User: The target is an NlpC/P60 family protein from Chitinophagaceae: MPFIICCVPVSPLRAESSHKSEMISQLLLGEGGELLEEAEYFVKLRCLHDGYEGWCQRSQVAIVESLPGYRDNGLYVGDWTDKVLINGVTAWVPMGTPVLAPAQEVIQAGPYKLQYTTGSAWNVAGAVPTAEAIKARAERFLNTPYLWGGRSIFGIDCSGYCQMVFRFFNIPLLRDAYLQATQGESIGFLQEVRCGDLAFFDNAEGRITHVGILLNEQEIIHASGKVRIDKIDNAGIVHTDTGLRTHQLRIIKRYW
The starting minibinder is: MTNRERFLELSAEVKEKFEEFLKTGDDKEFKEAIERLKNFLEEVFKGSPYREEFQRVWDIFMNELEGTGYVDRDQNEEFLNILYFLLKEEEER

This is the structural model for those sequences.
């Protein structure tokens, strides 16, 4: 079965085969999945990293018989950005981009040649999800602007943020907040939380629509407007700057 | 119908028309849904110590929408959440 591989630094994944349809996620360079359907200017895939399905623009990807590169080595861009050559031209890729080959090796993805001239990579095989490590990684995203459907330091949504932070600890989270809430182990009380627990929040209709990473029993780091730190109590989040309650706490989960 | 139930009905309508606005670029029905929500909340907060907070939240949202012609889904969701929590505070006093 054919596969899709992302051949630009960040590619939108959309709900429908249209530029006007909702962006529901993104692919980072080298990410890919199973080809499900083709349209004139879009292709639909199931992403390997989280099983999410959506349409991406043909011009930003390649259709291949098998996904190229070293995908089991657990290597990702650990710096805020780094460099890859795409057909000999420098592209800057964000933190969390999979590093698919050593620098000397060229990967062929359809018409694209990828060469990983990255200066360093993070290896998840040696990563231990300690409070200090999770907090440090979470804080690397501070001030990243909110972008619905986003998964990078160039724009990120609440569940994409959690997904990308936990990628560095080899803890695969599903794409949407309500799906992430089905994973992990429940923590009954805010007093029992540890840095790295995820807090989920519902709206007036009782549906889970938001998620963030607890730093302790009083503080949460989350993407809302931008990645920021706010206060939290048993009722939910209170915006640090305005003092207004913005989110109602529903459940707390631990994945590590 | 309780105030909470009415809020849920009006906020659901706002969300529906917001998604249509994003798809079509036509904000007419979205603004009409917002206006119905405003009229309801003005009655809820009439004579309330929370009226000033309600008005402040409203003005910030509408200034963004009118000033730029756009708000994103996160801003819309947070707007509705804040209003809901203010409604709950009013009901509990």
């Amino acid at each position: 079965m054919p596969f899709i591989i992302c051949c630009v630094p960040v590619s939108p994944l959309r709900a429908e085969s249209s530029h006007k349809s909702e962006m529901i996620s993104q692919l980072l360079l080298g990410e890919g999945g199973e080809l499900l359907e083709e349209a004139e200017y879009f292709v639909k895939l199931r992403c390997l990293h989280d099983g999410y399905e959506g349409w991406c623009q043909r011009s930003q990807v390649a259709i291949v018989e098998s996904l190229p590169g070293y995908r089991d080595n657990g290597l990702y861009v650990g710096d805020w950005t780094d460099k890859v050559l795409i057909n000999g031209v420098t592209a800057w890729v964000p933190m969390g981009t999979p590093v698919l080959a050593p620098a000397q090796e060229v990967i062929q993805a359809g018409p694209y040649k990828l060469q990983y001239t990255t200066g360093s990579a993070w290896n998840v095989a040696g990563a231990v999800p300690t409070a200090e490590a999770i907090k440090a990684r979470a804080e690397r995203f501070l001030n990243t602007p909110y972008l619905w459907g986003g998964r990078s330091i160039f724009g990120i949504d609440c569940s994409g943020y959690c997904q990308m932070v936990f990628r560095f600890f080899n803890i695969p989270l599903l794409r949407d907040a309500y799906l992430q809430a089905t994973q992990g182990e429940s923590i009954g009380f805010l007093q029992e939380v540890r840095c790295g627990d995820l807090a989920f929040f519902d709206n007036a209709e009782g549906r889970i629509t938001h998620v963030g990473i607890l730093l302790n029993e009083q503080e949460i780091i989350h993407a809302s407007g931008k990645v920021r730190i706010d206060k939290i109590d048993n009722a939910g989040i209170v915006h640090t700057d305005t003092g207004l309650r913005t989110h109602q706490l529903r459940i707390i989960k631990r994945y590590w | 119908m309780t105030n909470r139930e009415r809020f849920l009905e009006l906020s659901a309508e706002v969300k529906e028309k917001f998604e249509e606005f994003l798809k079509t670029g036509d904000d007419k029905e979205f603004k009409e849904a917002i206006e119905r929500l405003k009229n309801f909340l003005e009655e809820v907060f009439k004579g309330s110590p929370y009226r000033e907070e309600f008005q402040r939240v409203w003005d910030i949202f509408m200034n963004e929408l009118e000033g730029t012609g756009y708000v994103d889904r996160d801003q819309n969701e947070e707007f509705l959440n804040i209003l809901y929590f203010l409604l709950k505070e009013e009901e509990e006093r």

Expert: Every structure and outcome discussed here comes from computation, and none reflects a measured affinity.

User: Is the binder substitution F85L likely to harm binding?

Expert: No, it is predicted to help, and this design becomes the incumbent. On binder helix 4, Leu85 lies against target Arg245, Thr246, His247 and Gln248, as phenylalanine does, suggesting that the smaller side chain fits more comfortably. Binder Val57 gains contact with target Leu244, while binder Glu78 and Ile82 lose their packing against target Thr246 and Leu244, respectively.

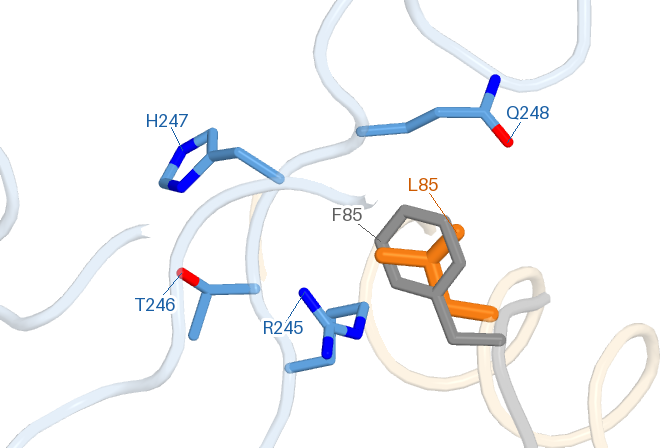
F85L beside target Arg245 through Gln248, with the old side chain gray, the new one orange and target residues blue. In every panel, a dashed line is a polar contact in that particular model; the text counts only contacts that most of the models share.

User: So if I introduce I82W, does binding go down?

Expert: Yes, predicted binding drops sharply. Ile82, on binder helix 4, rests against target Thr246, whereas the tryptophan design cannot be placed reliably on the target. The large indole ring probably needs more room than this spot offers.

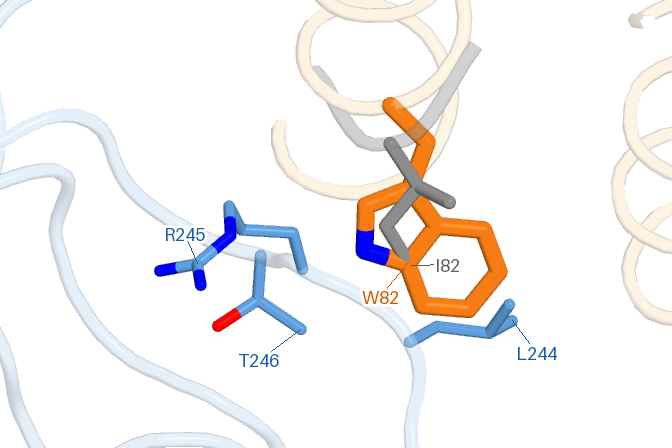
I82W with target Leu244, Arg245 and Thr246.

User: True or false: the N81D design is predicted to bind less tightly than the incumbent.

Expert: True, by a wide margin. Asn81, on binder helix 4, hydrogen-bonds to the backbone of target Thr246. Aspartate only grazes target Asn203 and Thr246, and binder Glu78 loses its hydrogen bond to target Ser224. The two side chains are similar in size, so the likely problem is exchanging a hydrogen-bond donor for a negative charge.

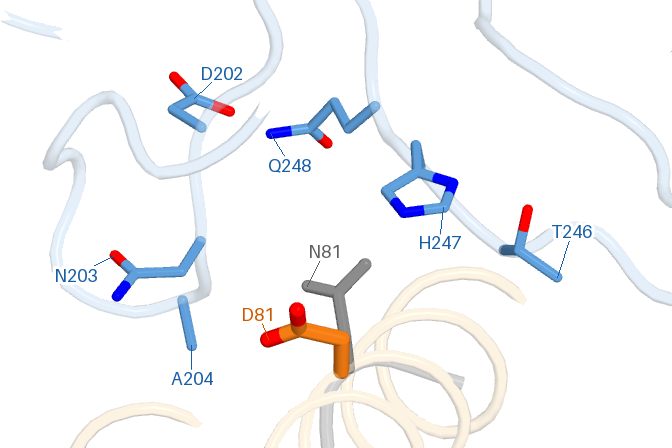
N81D among target Asp202, Asn203, Thr246 and His247.

User: Assume R73F is introduced. Is binding predicted to drop?

Expert: Yes, it is predicted to drop steeply. Arg73, on binder helix 4, lies against target Glu22 and Trp148, but phenylalanine yields no dependable binding arrangement. Arginine's positive charge plausibly suits both the acid and the aromatic ring in a way that phenylalanine cannot.

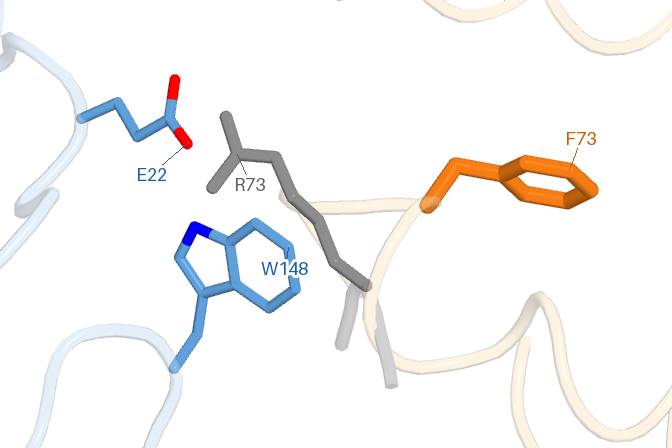
R73F next to target Glu22 and Trp148.

User: Categorise N81H: affinity-enhancing, affinity-reducing or affinity-neutral.

Expert: Strongly affinity-reducing, in the prediction. Binder Asn81 bonds to the backbone of target Thr246, while with histidine the whole binder's placement becomes uncertain. The ring may be too bulky to stand in for the amide.

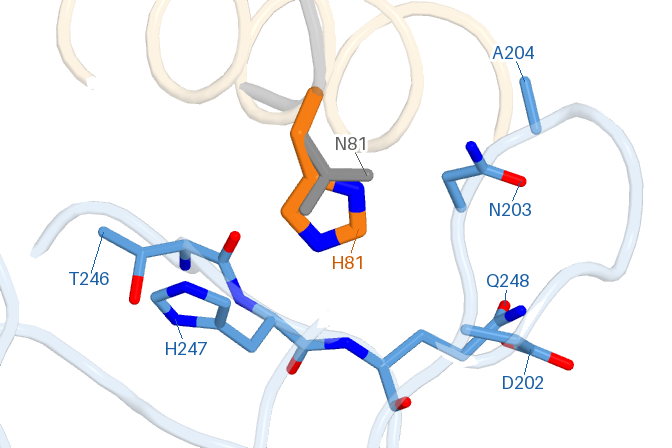
N81H, laid onto the incumbent's pose, near target Asn203, Thr246 and His247.

User: Tighter or looser binding after R56L?

Expert: Neither, really, as modelled, so the incumbent stays. Arg56, on binder helix 3, hydrogen-bonds to the backbone of target Thr242. Leucine instead leans on target Leu244, and that hydrophobic contact may offset the lost bond.

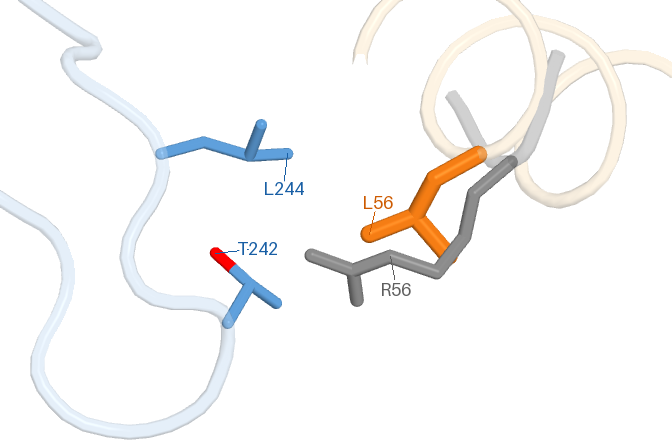
R56L with target Thr242 and Leu244.

User: Is E53Y likely to be harmful to binding?

Expert: Yes, it is expected to be very harmful. On binder helix 3, both Glu53 and its replacement touch target Leu244. However, binder Val57 loses contact with that leucine, and binder Glu78 loses its hydrogen bond to target Ser224. Accommodating the ring may disturb other parts of the interface.

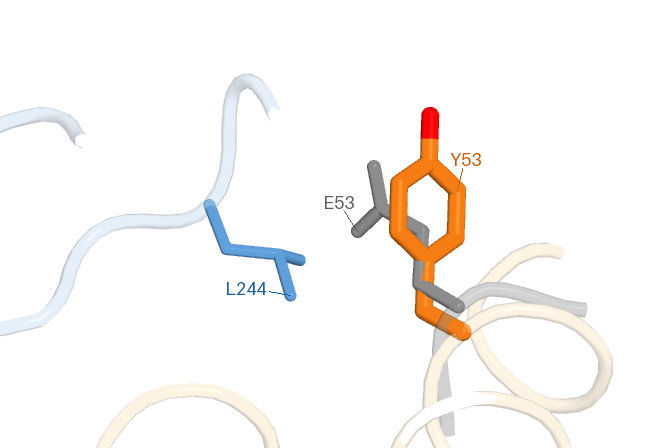
E53Y beside target Leu244.

User: If I introduce D74E, does binding go down?

Expert: No, predicted binding goes up, and D74E joins F85L in the incumbent. Asp74, on binder helix 4, contacts target Tyr146 and hydrogen-bonds to the backbone of target Gly225. Glutamate keeps both interactions and also reaches target Ser224. Its extra methylene seems to add useful reach with the same charge.

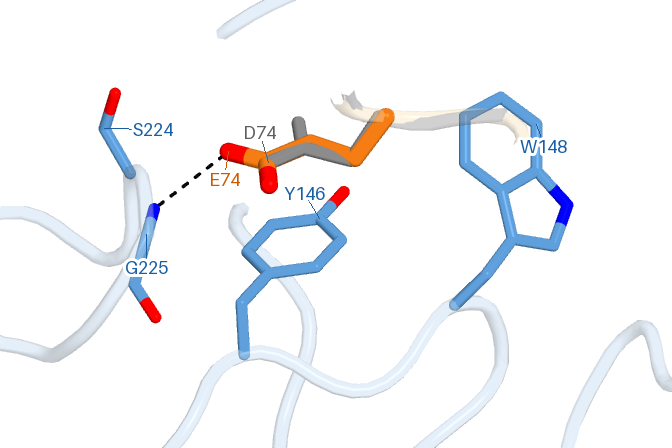
D74E among target Tyr146, Trp148, Ser224 and Gly225.

User: True or false: the V57A design is expected to bind less tightly than the incumbent.

Expert: False; it is predicted to bind more tightly, so V57A is carried forward too. Val57, on binder helix 3, sits against target Leu244, which alanine only brushes. Meanwhile, binder Glu78 regains contact with target Thr246. Trimming this side chain may let the neighbouring helix settle better.

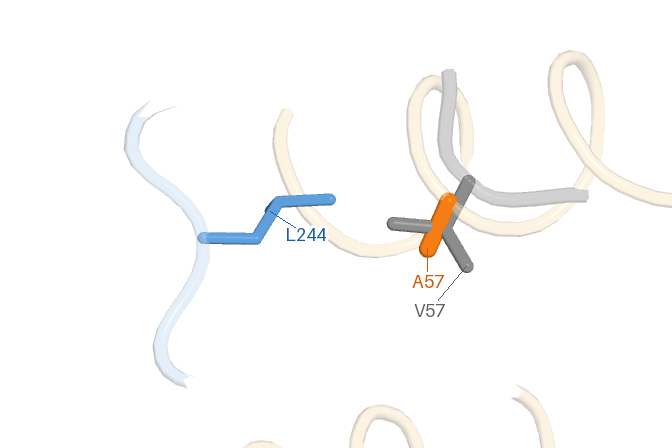
V57A next to target Leu244.

User: Suppose N81R is introduced. Is binding predicted to drop?

Expert: Yes, it is predicted to fall a long way. Binder Arg81 keeps asparagine's bond to the backbone of target Thr246, packs against that residue and target His247, and hydrogen-bonds to the histidine. Binder Glu78 loses its contact with target Thr246. These contacts do not readily explain so large a fall, though fitting in a long, charged side chain may be costly.

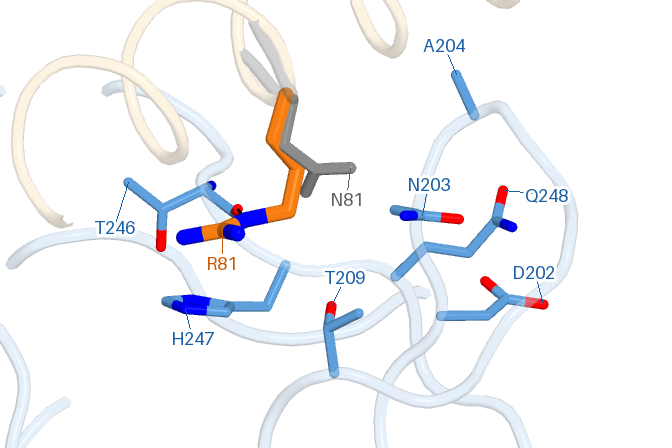
N81R with target Asp202, Thr209, Thr246 and His247.

User: Is L85Q affinity-enhancing, affinity-reducing or affinity-neutral?

Expert: Markedly affinity-reducing, as computed. Binder Leu85 touches target Arg245, His247 and Gln248. Glutamine packs against only the first and hydrogen-bonds to the last. Binder Glu53 also loses contact with target Leu244, and binder Asn81 loses its bond to target Thr246. Hydrophobic packing here appears to be worth more than a new polar interaction.

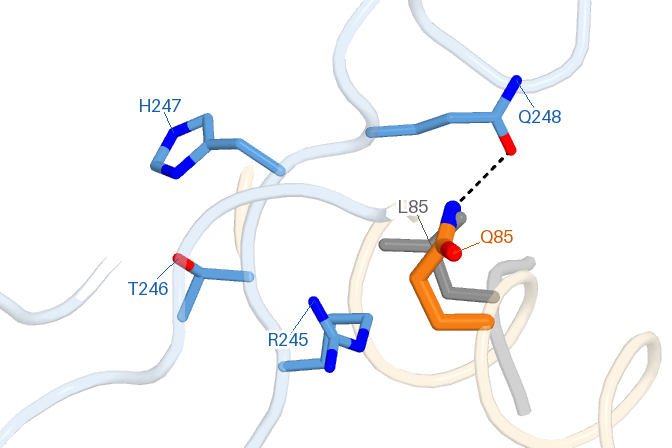
L85Q alongside target Arg245 through Gln248.

User: Tighter or looser after Y84V?

Expert: Much looser, according to the prediction. Tyr84, on binder helix 4, covers target Asn203 and Ala204, whereas the valine design has no trustworthy docked structure. A short, branched side chain probably cannot reach across this loop as the ring does, and valine is also less suited to helices.

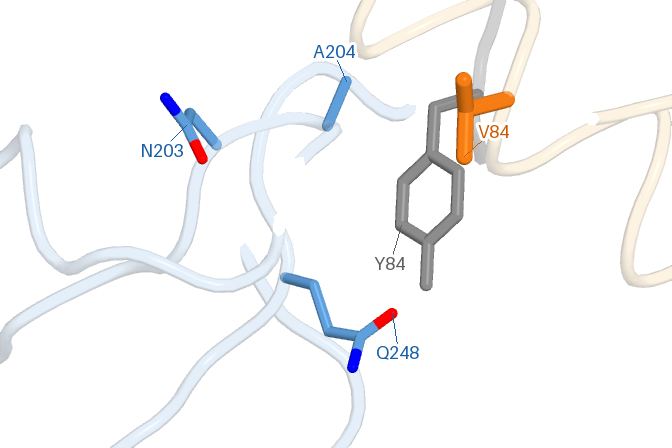
Y84V near target Asn203, Ala204 and Gln248.

User: Is N81S likely to harm binding?

Expert: No, it is predicted to be neutral, and the incumbent keeps Asn81. Serine preserves the hydrogen bond to the backbone of target Thr246. Set beside aspartate, histidine and arginine, this suggests that the position suits a small, uncharged, polar side chain.

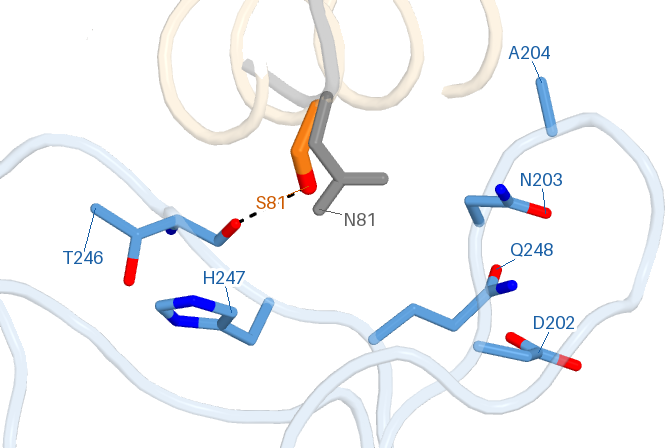
N81S among target Asn203, Ala204, Thr246 and His247.

User: So if I introduce R56L into the present incumbent, does binding go down?

Expert: No, predicted binding holds steady, and the substitution is not kept. Binder Arg56 again trades its bond to the backbone of target Thr242 for leucine's contact with target Leu244. The exchange looks even with binder Ala57 next door, too.

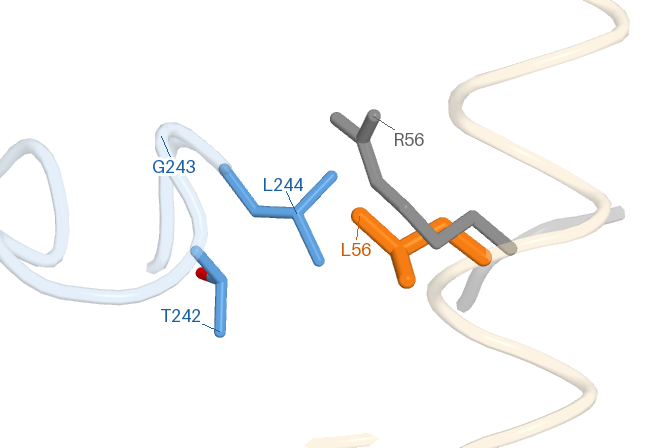
R56L beside target Thr242, Gly243 and Leu244.

User: True or false: the I82T design is predicted to bind less tightly than the incumbent.

Expert: False; modelled binding is roughly equal, and binder Ile82 stays. In this incumbent it touches target Leu244 and Thr246, while threonine retains only the leucine contact. Given the tryptophan result, compact size may matter more here than a wholly hydrophobic side chain.

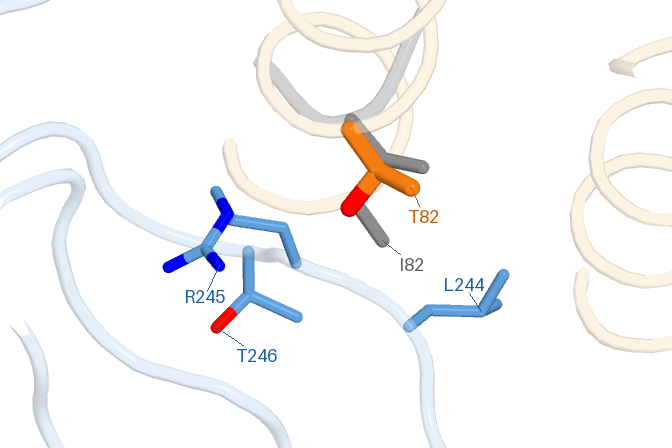
I82T with target Leu244, Arg245 and Thr246.

User: Assume R56K is introduced. Is binding expected to drop?

Expert: No, it is predicted to stay level, leaving the incumbent unchanged. Like arginine, binder Lys56 hydrogen-bonds to the backbone of target Thr242, and it also rests against that residue. Either long, positive side chain seems able to fill this role.

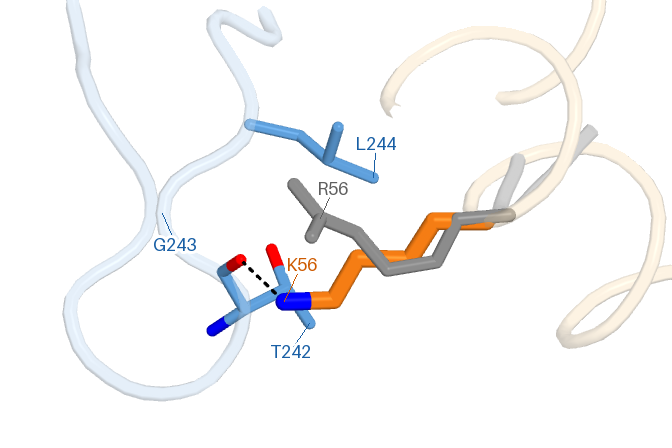
R56K near target Thr242, Gly243 and Leu244.

User: Which design ranks highest overall?

Expert: The one carrying F85L+D74E+V57A, which ranks far above the start and has a confidently predicted interface: MTNRERFLELSAEVKEKFEEFLKTGDDKEFKEAIERLKNFLEEVFKGSPYREEFQRAWDIFMNELEGTGYVDREQNEEFLNILYLLLKEEEER

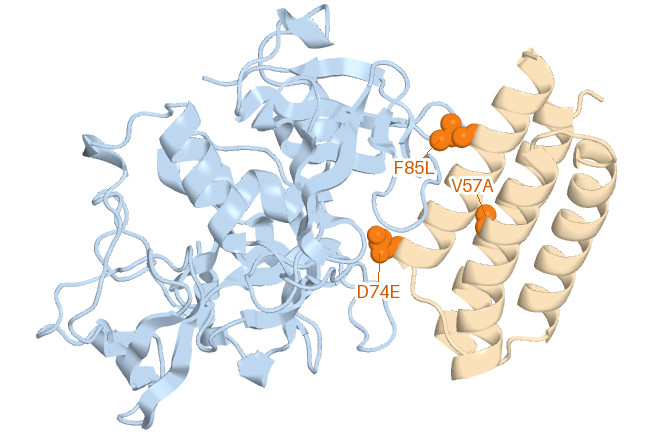
The whole final complex, with the target pale blue, the binder pale orange and the side chains of F85L+D74E+V57A as orange spheres.

User: What does this target want from a binder?

Expert: The predictions favor an interface carried mainly by binder helix 4. At one end, they prefer arginine to phenylalanine at 73, against target Glu22 and Trp148, and glutamate to aspartate at 74, reaching target Tyr146, Ser224 and Gly225. Binder Glu78 is never substituted, but its bond to target Ser224 disappears in two much poorer designs.

Further along the binder, they favor a small, neutral hydrogen-bonding residue at 81 for the backbone of target Thr246, a compact residue at 82, tyrosine at 84 over target Asn203 and Ala204, and leucine at 85 against target Arg245, His247 and Gln248. On binder helix 3, glutamate at 53 and alanine at 57 suit the approach to target Leu244, while 56 accepts arginine, lysine or leucine.

They disfavor bulky rings at binder positions 53 and 82, charge or bulk at 81, valine at 84 and polar glutamine at 85. Close fit appears to count for more than added contacts.